Nanobody mutations at the surface of a VapC toxin

A methionine, its flexible hydrophobic side chain borne on a helix, marks this site on a bacterial VapC family toxin from a type II toxin-antitoxin system. Around it lie alanines, glutamates, lysines and a proline-containing loop. The binder is a 117-residue nanobody. Every structure and outcome here is computed, and none is measured.

Target sequence: MNILLDTHIILWSAAEEERISKRAIIEIESPANTLWYSPVSVWEILVLAEKGRIQIGPLHEKAVREMFKKLPLKEAALNTEVAVQSRLIDLPHQDPADRFLAATAVVYGFTMLTADKRILEARSFSTMPAVD

Starting nanobody: QVQLQESGGGLVQAGGSLRLSCKASGITSKRFVMTWYRQAPGKERELVALILAFGVTNTVDSVKGRFTISRDNVQNTVYLEMNNLKPEDTAVYYCNAQSMLGPEQYWGQGTQVTVSS

Structure prediction before any mutation:
């Protein structure tokens, strides 16, 4: 299957892998699955670093570019249909990053891997829990 | 109790090589940004090299091509390979661990590197 990682799962897989459930790790590591990220997650990680919410050294842009080069993730490009869907998708909150990620999953037919219970409870697209 | 223990410092002739080690205990170093800093007498402490949790490395321009940072996750140890050493590399070298996703930060006590001409 095609799995879209949310931003926190990308960070956990890079730095705190033990926070991801063993079931989710099996899916992440399976050769039957393809792993995807959105450029919105790249943007979110840069914002977190600028705010001091995460620590990736003084050269934020270089660190983030190198991180995504090393991770086995494919880019799910941001396009017009994703932007339109981000305004239409039925989610309980208005966080633009979450809406863009969910819209990416809808448009591409991906399963979103997340720990956010409100996203997991949405019935408008396919989701998978990253935690037990 | 968290400890970072540096070793491998000493006296070396210009053009020589040293390998510094920073052994971590009480933390898993792969979850941390591991950084080597150095401080020469009368100067401010400066960043030399770092390695991120996912293995991305950075070195400052003044040592680029001469120094290499690496990590052994099995031994929970970070290394600084220093080649073609110059007298201006003389300093106390400090290991630092900064949590990528949390507030924790730790320092080692330092190891002296002296490069003679």
């Amino acid at each position: 299957m095609n799995i879209l990682l949310d931003t926190h799962i990308i960070l956990w897989s890079a730095a705190e892998e033990e926070r991801i459930s063993k079931r989710a790790i099996i899916e992440i590591e399976s050769p039957a699955n393809t792993l995807w990220y959105s450029p919105v997650s790249v943007w979110e990680i840069l914002v977190l670093a600028e705010k001091g919410r995460i620590q990736i050294g003084p050269l934020h842009e270089k660190a983030v570019r190198e991180m995504f080069k090393k991770l086995p993730l494919k880019e799910a490009a941001l396009n017009t249909e994703v932007a339109v869907q981000s305004r239409l998708i039925d989610l309980p909150h208005q966080d633009p990053a979450d809406r863009f990620l969910a819209a990416t999953a809808v448009v591409y037919g991906f399963t979103m891997l997340t720990a956010d219970k409100r996203i997991l409870e949405a019935r408008s697209f396919s989701t998978m829990p990253a935690v037990d | 109790q968290v400890q970072l223990q540096e070793s491998g410092g000493g006296l070396v002739q210009a053009g020589g090589s040293l390998r510094l080690s920073c052994k971590a205990s009480g933390i898993t170093s792969k979850r941390f940004v591991m950084t080597w800093y150095r401080q020469a007498p009368g100067k401010e402490r400066e960043l030399v090299a770092l390695i991120l949790a996912f293995g991305v490395t950075n070195t400052v321009d003044s040592v680029k091509g001469r120094f290499t940072i690496s990590r052994d996750n099995v031994q929970n140890t970070v290394y600084l390979e220093m080649n073609n050493l110059k007298p201006e590399d003389t300093a106390v070298y400090y290991c630092n661990a900064q949590s990528m996703l949390g507030p924790e930060q730790y320092w080692g006590q330092g190891t002296q590197v002296t490069v003679s001409s």

Numbering runs sequentially along each chain, without an antibody scheme. Each round mutates the incumbent, the best design so far, and is compared with it.

1. Does M100E/L101K weaken or strengthen predicted binding? Result: It weakens it greatly. In CDR3, Met100 lies against target Ala15 and Ile56, and Leu101 against target Leu11, Ala15, Glu16 and Ile54. The variant cannot be placed reliably, plausibly because charged side chains suit this largely hydrophobic patch poorly. The starting design remains the incumbent.

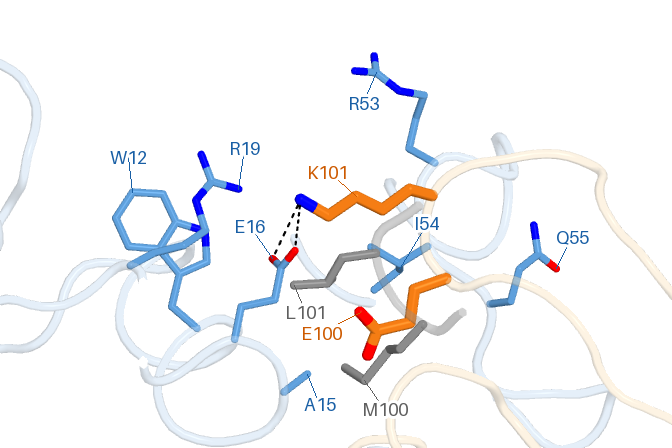
M100E/L101K near target Ala15, Glu16, Ile54 and Gln55, with old side chains gray, new ones orange and target residues blue. Throughout, dashed lines are the polar contacts of just the one model drawn; the description keeps to bonds found in a majority of the models.

2. True or false: F54M/V56Y would cost the nanobody some predicted binding. Result: True, much is lost. In CDR2, Phe54 touches target Ala14 and Met67, and Val56 touches target Glu66 and Lys70. No dependable complex emerges for the variant, so contacts cannot show whether the lost ring at 54 or the added bulk at 56 matters more.

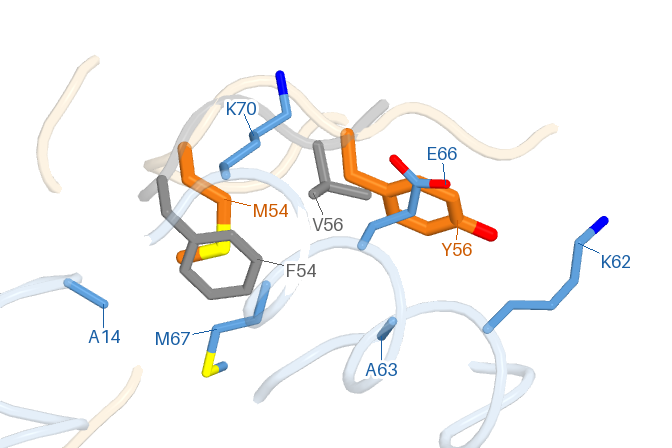
F54M/V56Y beside target Ala14, Glu66, Met67 and Lys70.

3. Does F54W/N58D make a better predicted binder? Result: Yes, it does. Trp54 retains target Ala14 and Met67, reaches target Ile56, Ala63 and Glu66, and hydrogen-bonds to the Ala63 backbone. Nearby in CDR2, Asp58 replaces Asn58's hydrogen bond to target Lys62 with a salt bridge and touches target Leu59. The broader ring and the charge pairing may both contribute. This becomes the incumbent.

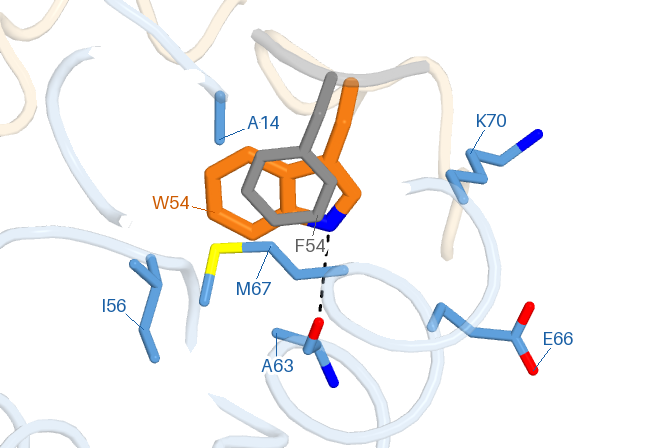
F54W among target Ala14, Ile56, Ala63, Glu66 and Met67.

4. Would A53V help or hurt the modelled interaction? Result: Hurt. Like alanine, valine at this CDR2 position touches target Ala15, but the binder's Trp54 loses target Ala14 and its Met100 loses target Leu11. The branched side chain probably nudges its neighbours away from the helix. Ala53 stays.

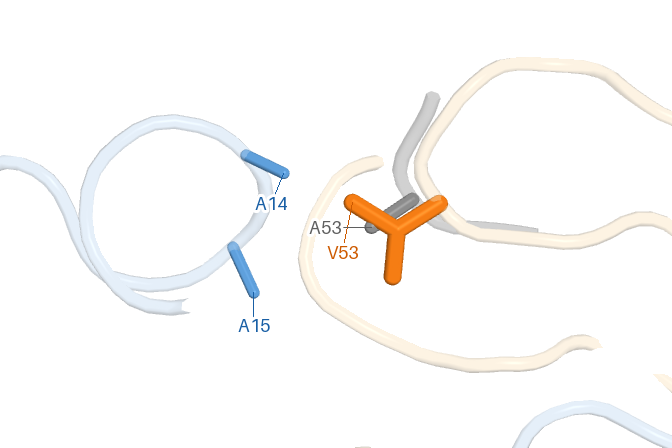
A53V opposite target Ala14 and Ala15.

5. Judge the V56S variant: does predicted binding drop? Result: No, it climbs. Val56 merely rests against target Glu66, whereas serine keeps that contact and adds a hydrogen bond. A small hydroxyl-bearing side chain seems a better partner for a carboxylate than a hydrocarbon is. Ser56 joins Trp54 and Asp58 in the new incumbent.

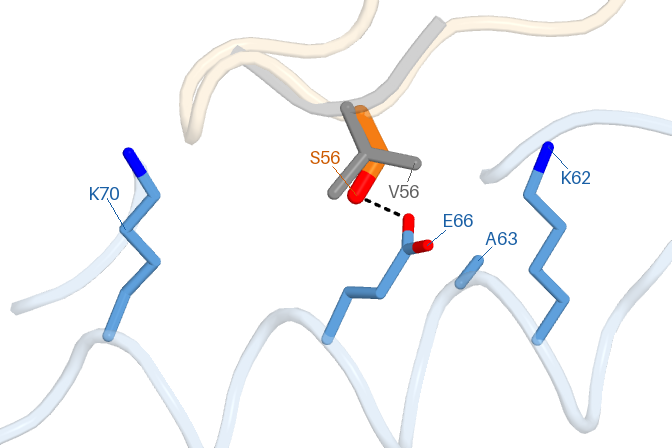
V56S with target Lys62, Ala63, Glu66 and Lys70.

6. Is predicted binding worse or better with S29V/D58Q? Result: Much better. Asp58 touches target Leu59, while the longer Gln58 lies along target Gly57 and Leu59 and hydrogen-bonds to the backbone of target Ile56 and Leu59. The binder's Ser99 also gains a hydrogen bond to target Glu16. Position 29 in CDR1 makes no lasting contact either way, so glutamine is the likelier cause, though it is not tested alone. Both mutations carry forward.

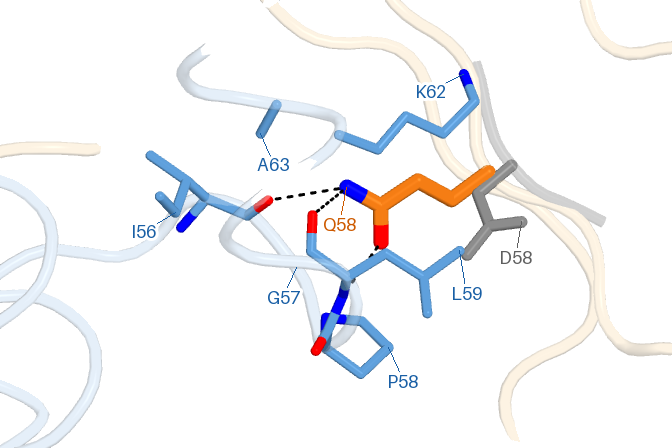
D58Q along target Ile56, Gly57, Pro58 and Leu59.

7. Does Q58V/M100H weaken or strengthen the computed binding? Result: It weakens it sharply. The variant has no trustworthy placement. Valine cannot make Gln58's side-chain hydrogen bonds, and histidine is more rigid and polar than Met100, which nestles against target Leu11, Ala15 and Ile56. Either could be responsible, and neither is kept.

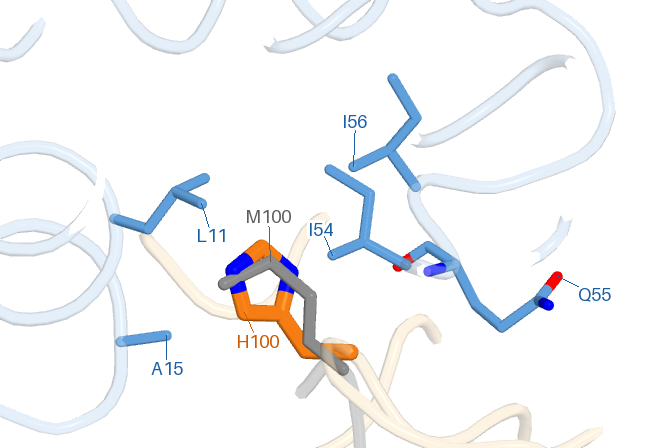
M100H near target Leu11, Ala15, Gln55 and Ile56.

8. True or false: R31M/S99R would cost some predicted binding. Result: False; it is about the same. In CDR1, Met31 gives up Arg31's salt bridge to target Glu18. In CDR3, Arg99 replaces serine's hydrogen bond to target Glu16 with salt bridges to both glutamates, though it approaches the like charge of target Arg19. One arginine may be compensating for the other. The incumbent stands.

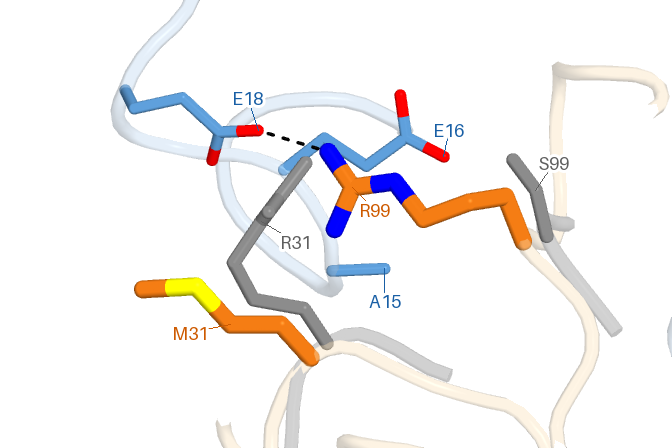
R31M/S99R facing target Ala15, Glu16 and Glu18.

9. Does T57P/S99G make a better binder in the prediction? Result: No, a far worse one. Pro57 in CDR2 loses Thr57's backbone hydrogen bond to target Lys62, and Gly99 loses the bond to target Glu16. The binder's Leu52 and Trp54 also leave target Ala63. Proline's restricted backbone may distort CDR2, but glycine's share is unknown.

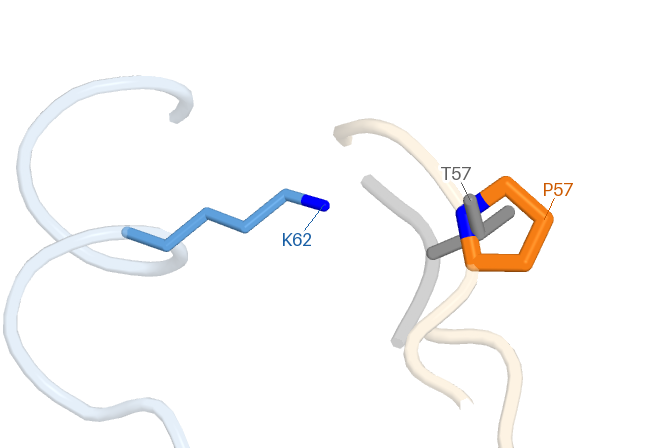
T57P beside target Lys62.

10. Would A53Y help or hurt the predicted interaction? Result: Hurt, badly. Tyrosine touches target Ala14 as well as Ala15, yet the binder's Ser99 loses its hydrogen bond to target Glu16. Taken with A53V, this suggests there is little room here, and that extra contact does not repay disturbing the neighbours.

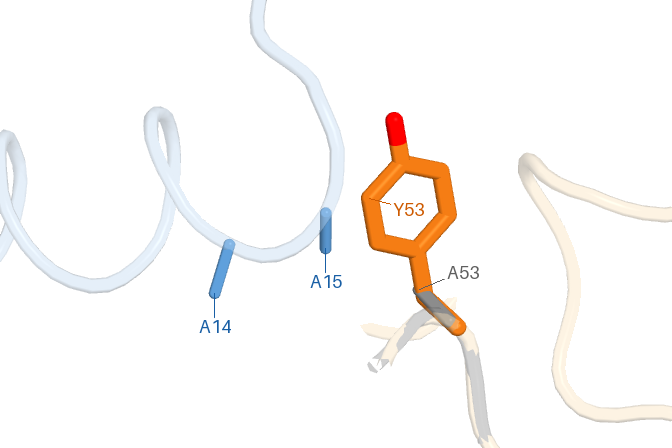
A53Y against target Ala14 and Ala15.

11. Judge the S56R variant: does modelled binding drop? Result: Yes, steeply. Arginine might seem a natural partner for target Glu66, but the nanobody adopts a different pose. Arg56 instead hydrogen-bonds to the backbone of target Ile28, Ser30 and Asn33 and touches target Leu35 and Pro72. The original spot probably favors a short side chain, so Ser56 stays.

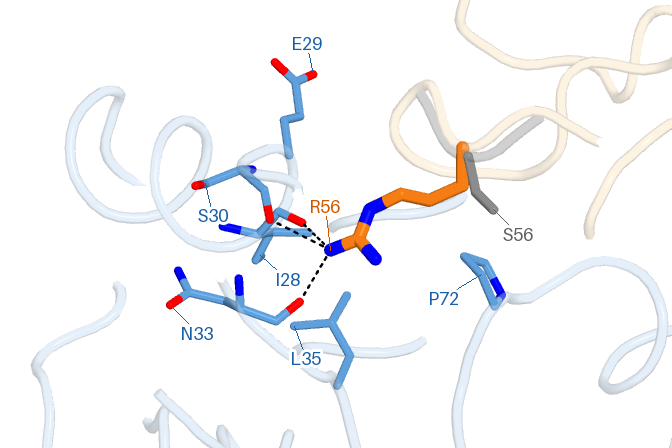
S56R near target Ile28, Ser30, Asn33, Leu35 and Pro72, with the earlier binder superimposed on the variant's pose.

12. Is computed binding worse or better with K30D/W54F? Result: Worse. Phe54 keeps target Ala63, Glu66 and Met67 and adds target Lys70, but loses target Ala14 and Ile56. Having no ring NH, it also lacks the hydrogen bond to the Ala63 backbone. Position 30 in CDR1 has no persistent contact, which points toward the ring, although an effect of the charge reversal cannot be excluded.

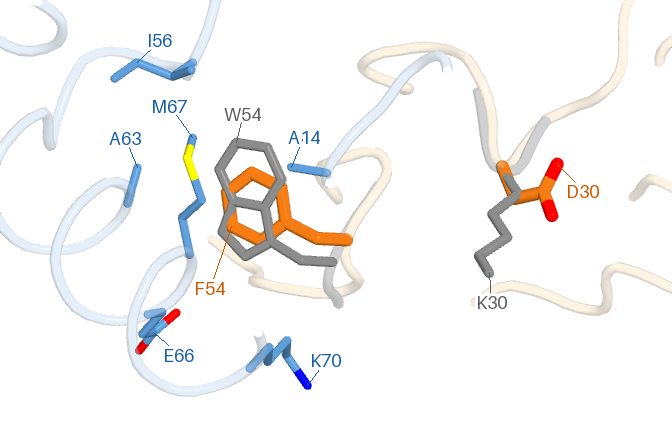
W54F among target Ala14, Ile56, Ala63, Met67 and Lys70.

13. Does Q58F/L101I weaken or strengthen predicted binding? Result: It weakens it. Phe58 rests on target Pro58 and Leu59 without glutamine's hydrogen bonds. Ile101 keeps target Leu11 but loses target Glu16, as does the binder's Ser99 its bond to that glutamate. Hydrophobic contact apparently does not replace what these positions give up.

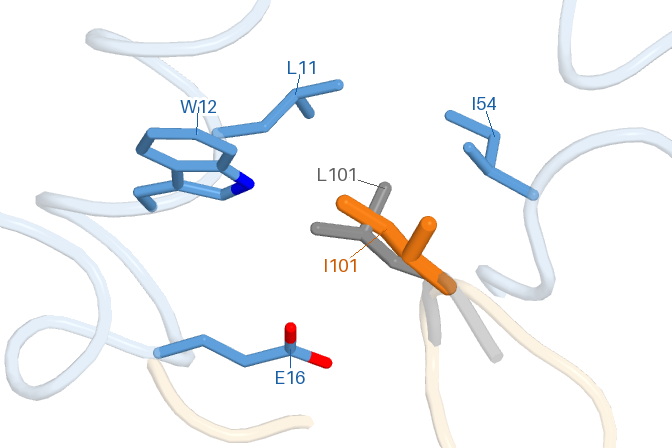
L101I near target Leu11, Trp12, Glu16 and Ile54.

14. True or false: W54Y/M100T would cost some modelled binding. Result: True, some is lost. Tyr54 preserves the hydrogen bond to the target's Ala63 backbone but no longer lies against that residue or target Ile56. Thr100 keeps the backbone pairing with target Gln55 but falls short of target Leu11 and Ile56. With these hydrogen bonds intact, thinner packing is the likely explanation.

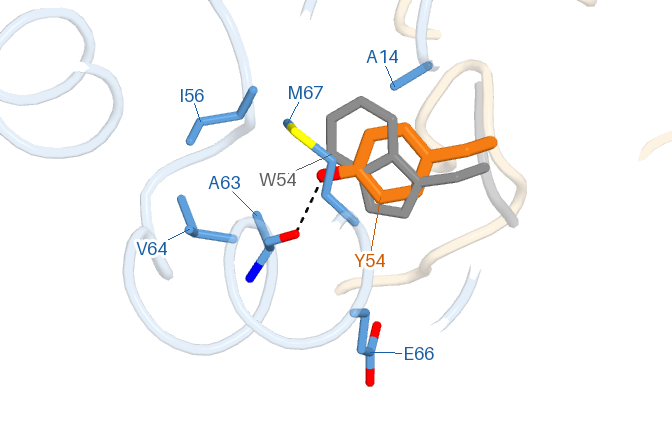
W54Y among target Ala14, Ile56, Ala63, Glu66 and Met67.

15. Does L50V/L52N make a better predicted binder? Result: No, a much worse one. In CDR2, Val50 settles against target Pro58, which Leu50 only grazes. Asn52 hydrogen-bonds to the target's Ile56 backbone but loses Leu52's contact with target Ala63. Meanwhile the binder's Gln58 loses its own bond to that backbone, so asparagine may be displacing a better partner while weakening the hydrophobic cover.

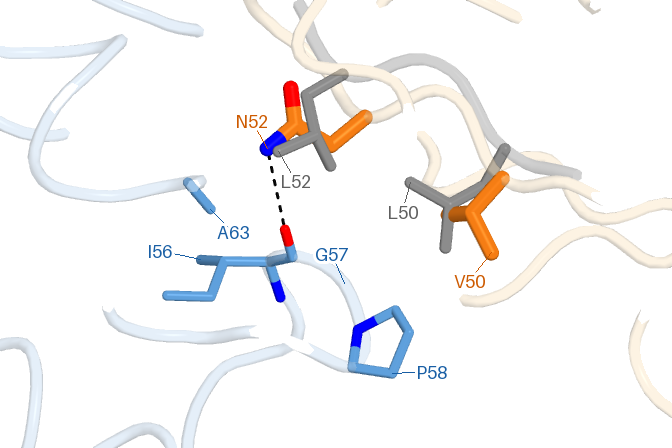
L50V/L52N beside target Ile56, Gly57, Pro58 and Ala63.

16. Would W54F/Q58A help or hurt the computed interaction? Result: Hurt, severely. The variant finds no reliable position on the target. Both substitutions shrink a side chain and remove its hydrogen-bonding group. Phe54 still allows a defined complex in round 12, which suggests that losing Gln58 adds to the damage.

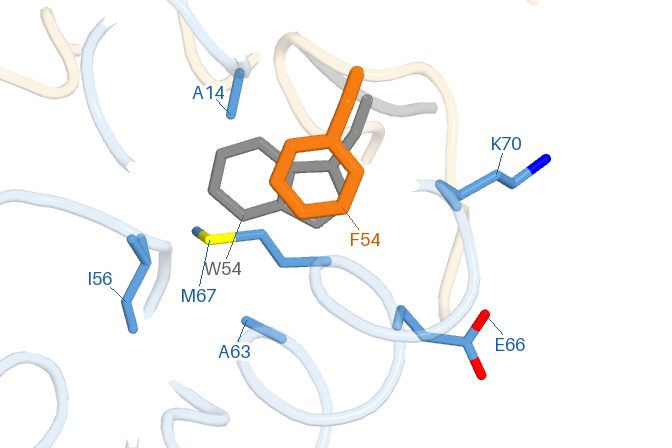
W54F with target Ala14, Ile56, Ala63, Glu66 and Met67.

17. Judge the L50F/S99E variant: does predicted binding drop? Result: Yes, a long way. Phe50 presses on target Gly57 and Pro58, while the binder's Gln58 loses target Gly57 and its bond to target Ile56. Glu99 gives up the hydrogen bond to target Glu16. Crowding at the loop and repulsion between glutamates are both plausible causes.

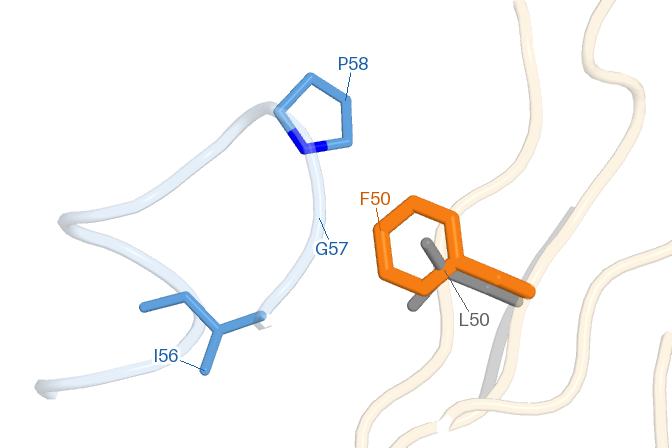
L50F against target Ile56, Gly57 and Pro58.

18. Is modelled binding worse or better with V33K/Q58K? Result: Far worse. In CDR1, Lys33 trades valine's contact with target Gln55 for a hydrogen bond to the target's Gly57 backbone. Lys58 touches target Pro58 and Leu59 without glutamine's hydrogen bonds. Further away, the binder's Ser99 loses target Glu16 and its Met100 loses target Leu11, suggesting that the lysines unsettle the wider interface.

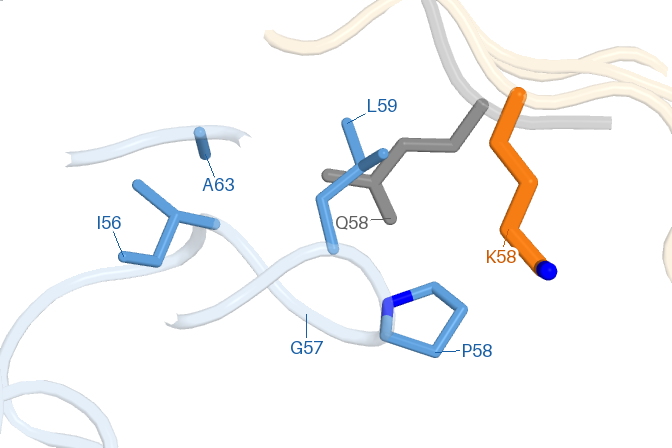
Q58K along target Ile56, Gly57, Pro58 and Leu59.

The best design overall comes from round 6 and carries S29V/F54W/V56S/N58Q. Its interface is modelled with confidence, and it is predicted to bind far better than the start.

Final nanobody: QVQLQESGGGLVQAGGSLRLSCKASGITVKRFVMTWYRQAPGKERELVALILAWGSTQTVDSVKGRFTISRDNVQNTVYLEMNNLKPEDTAVYYCNAQSMLGPEQYWGQGTQVTVSS

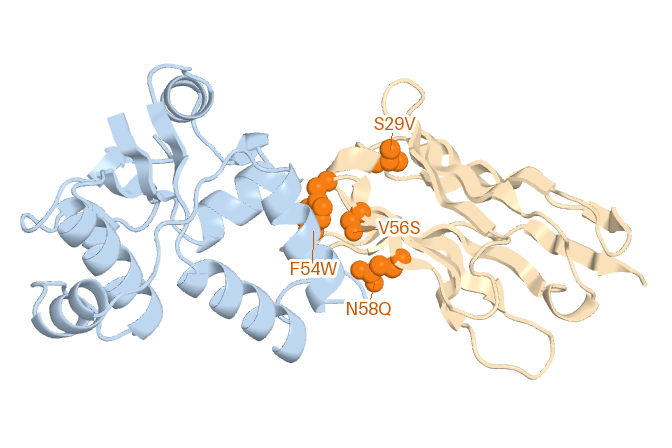
The final complex, with the target pale blue, the binder pale orange and side chains that differ from the start as orange spheres.

For this target, the predictions favor an interface built around CDR2. Binder position 54 does best as tryptophan, broad enough to span target Ala14, Ile56, Ala63 and Met67 while donating a hydrogen bond to the backbone. Position 58 favors glutamine, whose amide reaches the backbone of the target loop. Position 56 favors a small polar residue facing target Glu66, and position 53 favors alanine. These last two preferences rest on single mutations, while the others are inferred from pairs.

The favored designs also keep hydrophobic Leu52, Met100 and Leu101, the backbone bond from Thr57 to target Lys62, and positive or hydrogen-bonding partners at 31 and 99 for target Glu18 and Glu16. The predictions argue against bulk at 53 or 56, smaller rings at 54, proline at 57, an acid at 99, charges at 100 and 101, and changes that disturb Gln58's hold on the loop.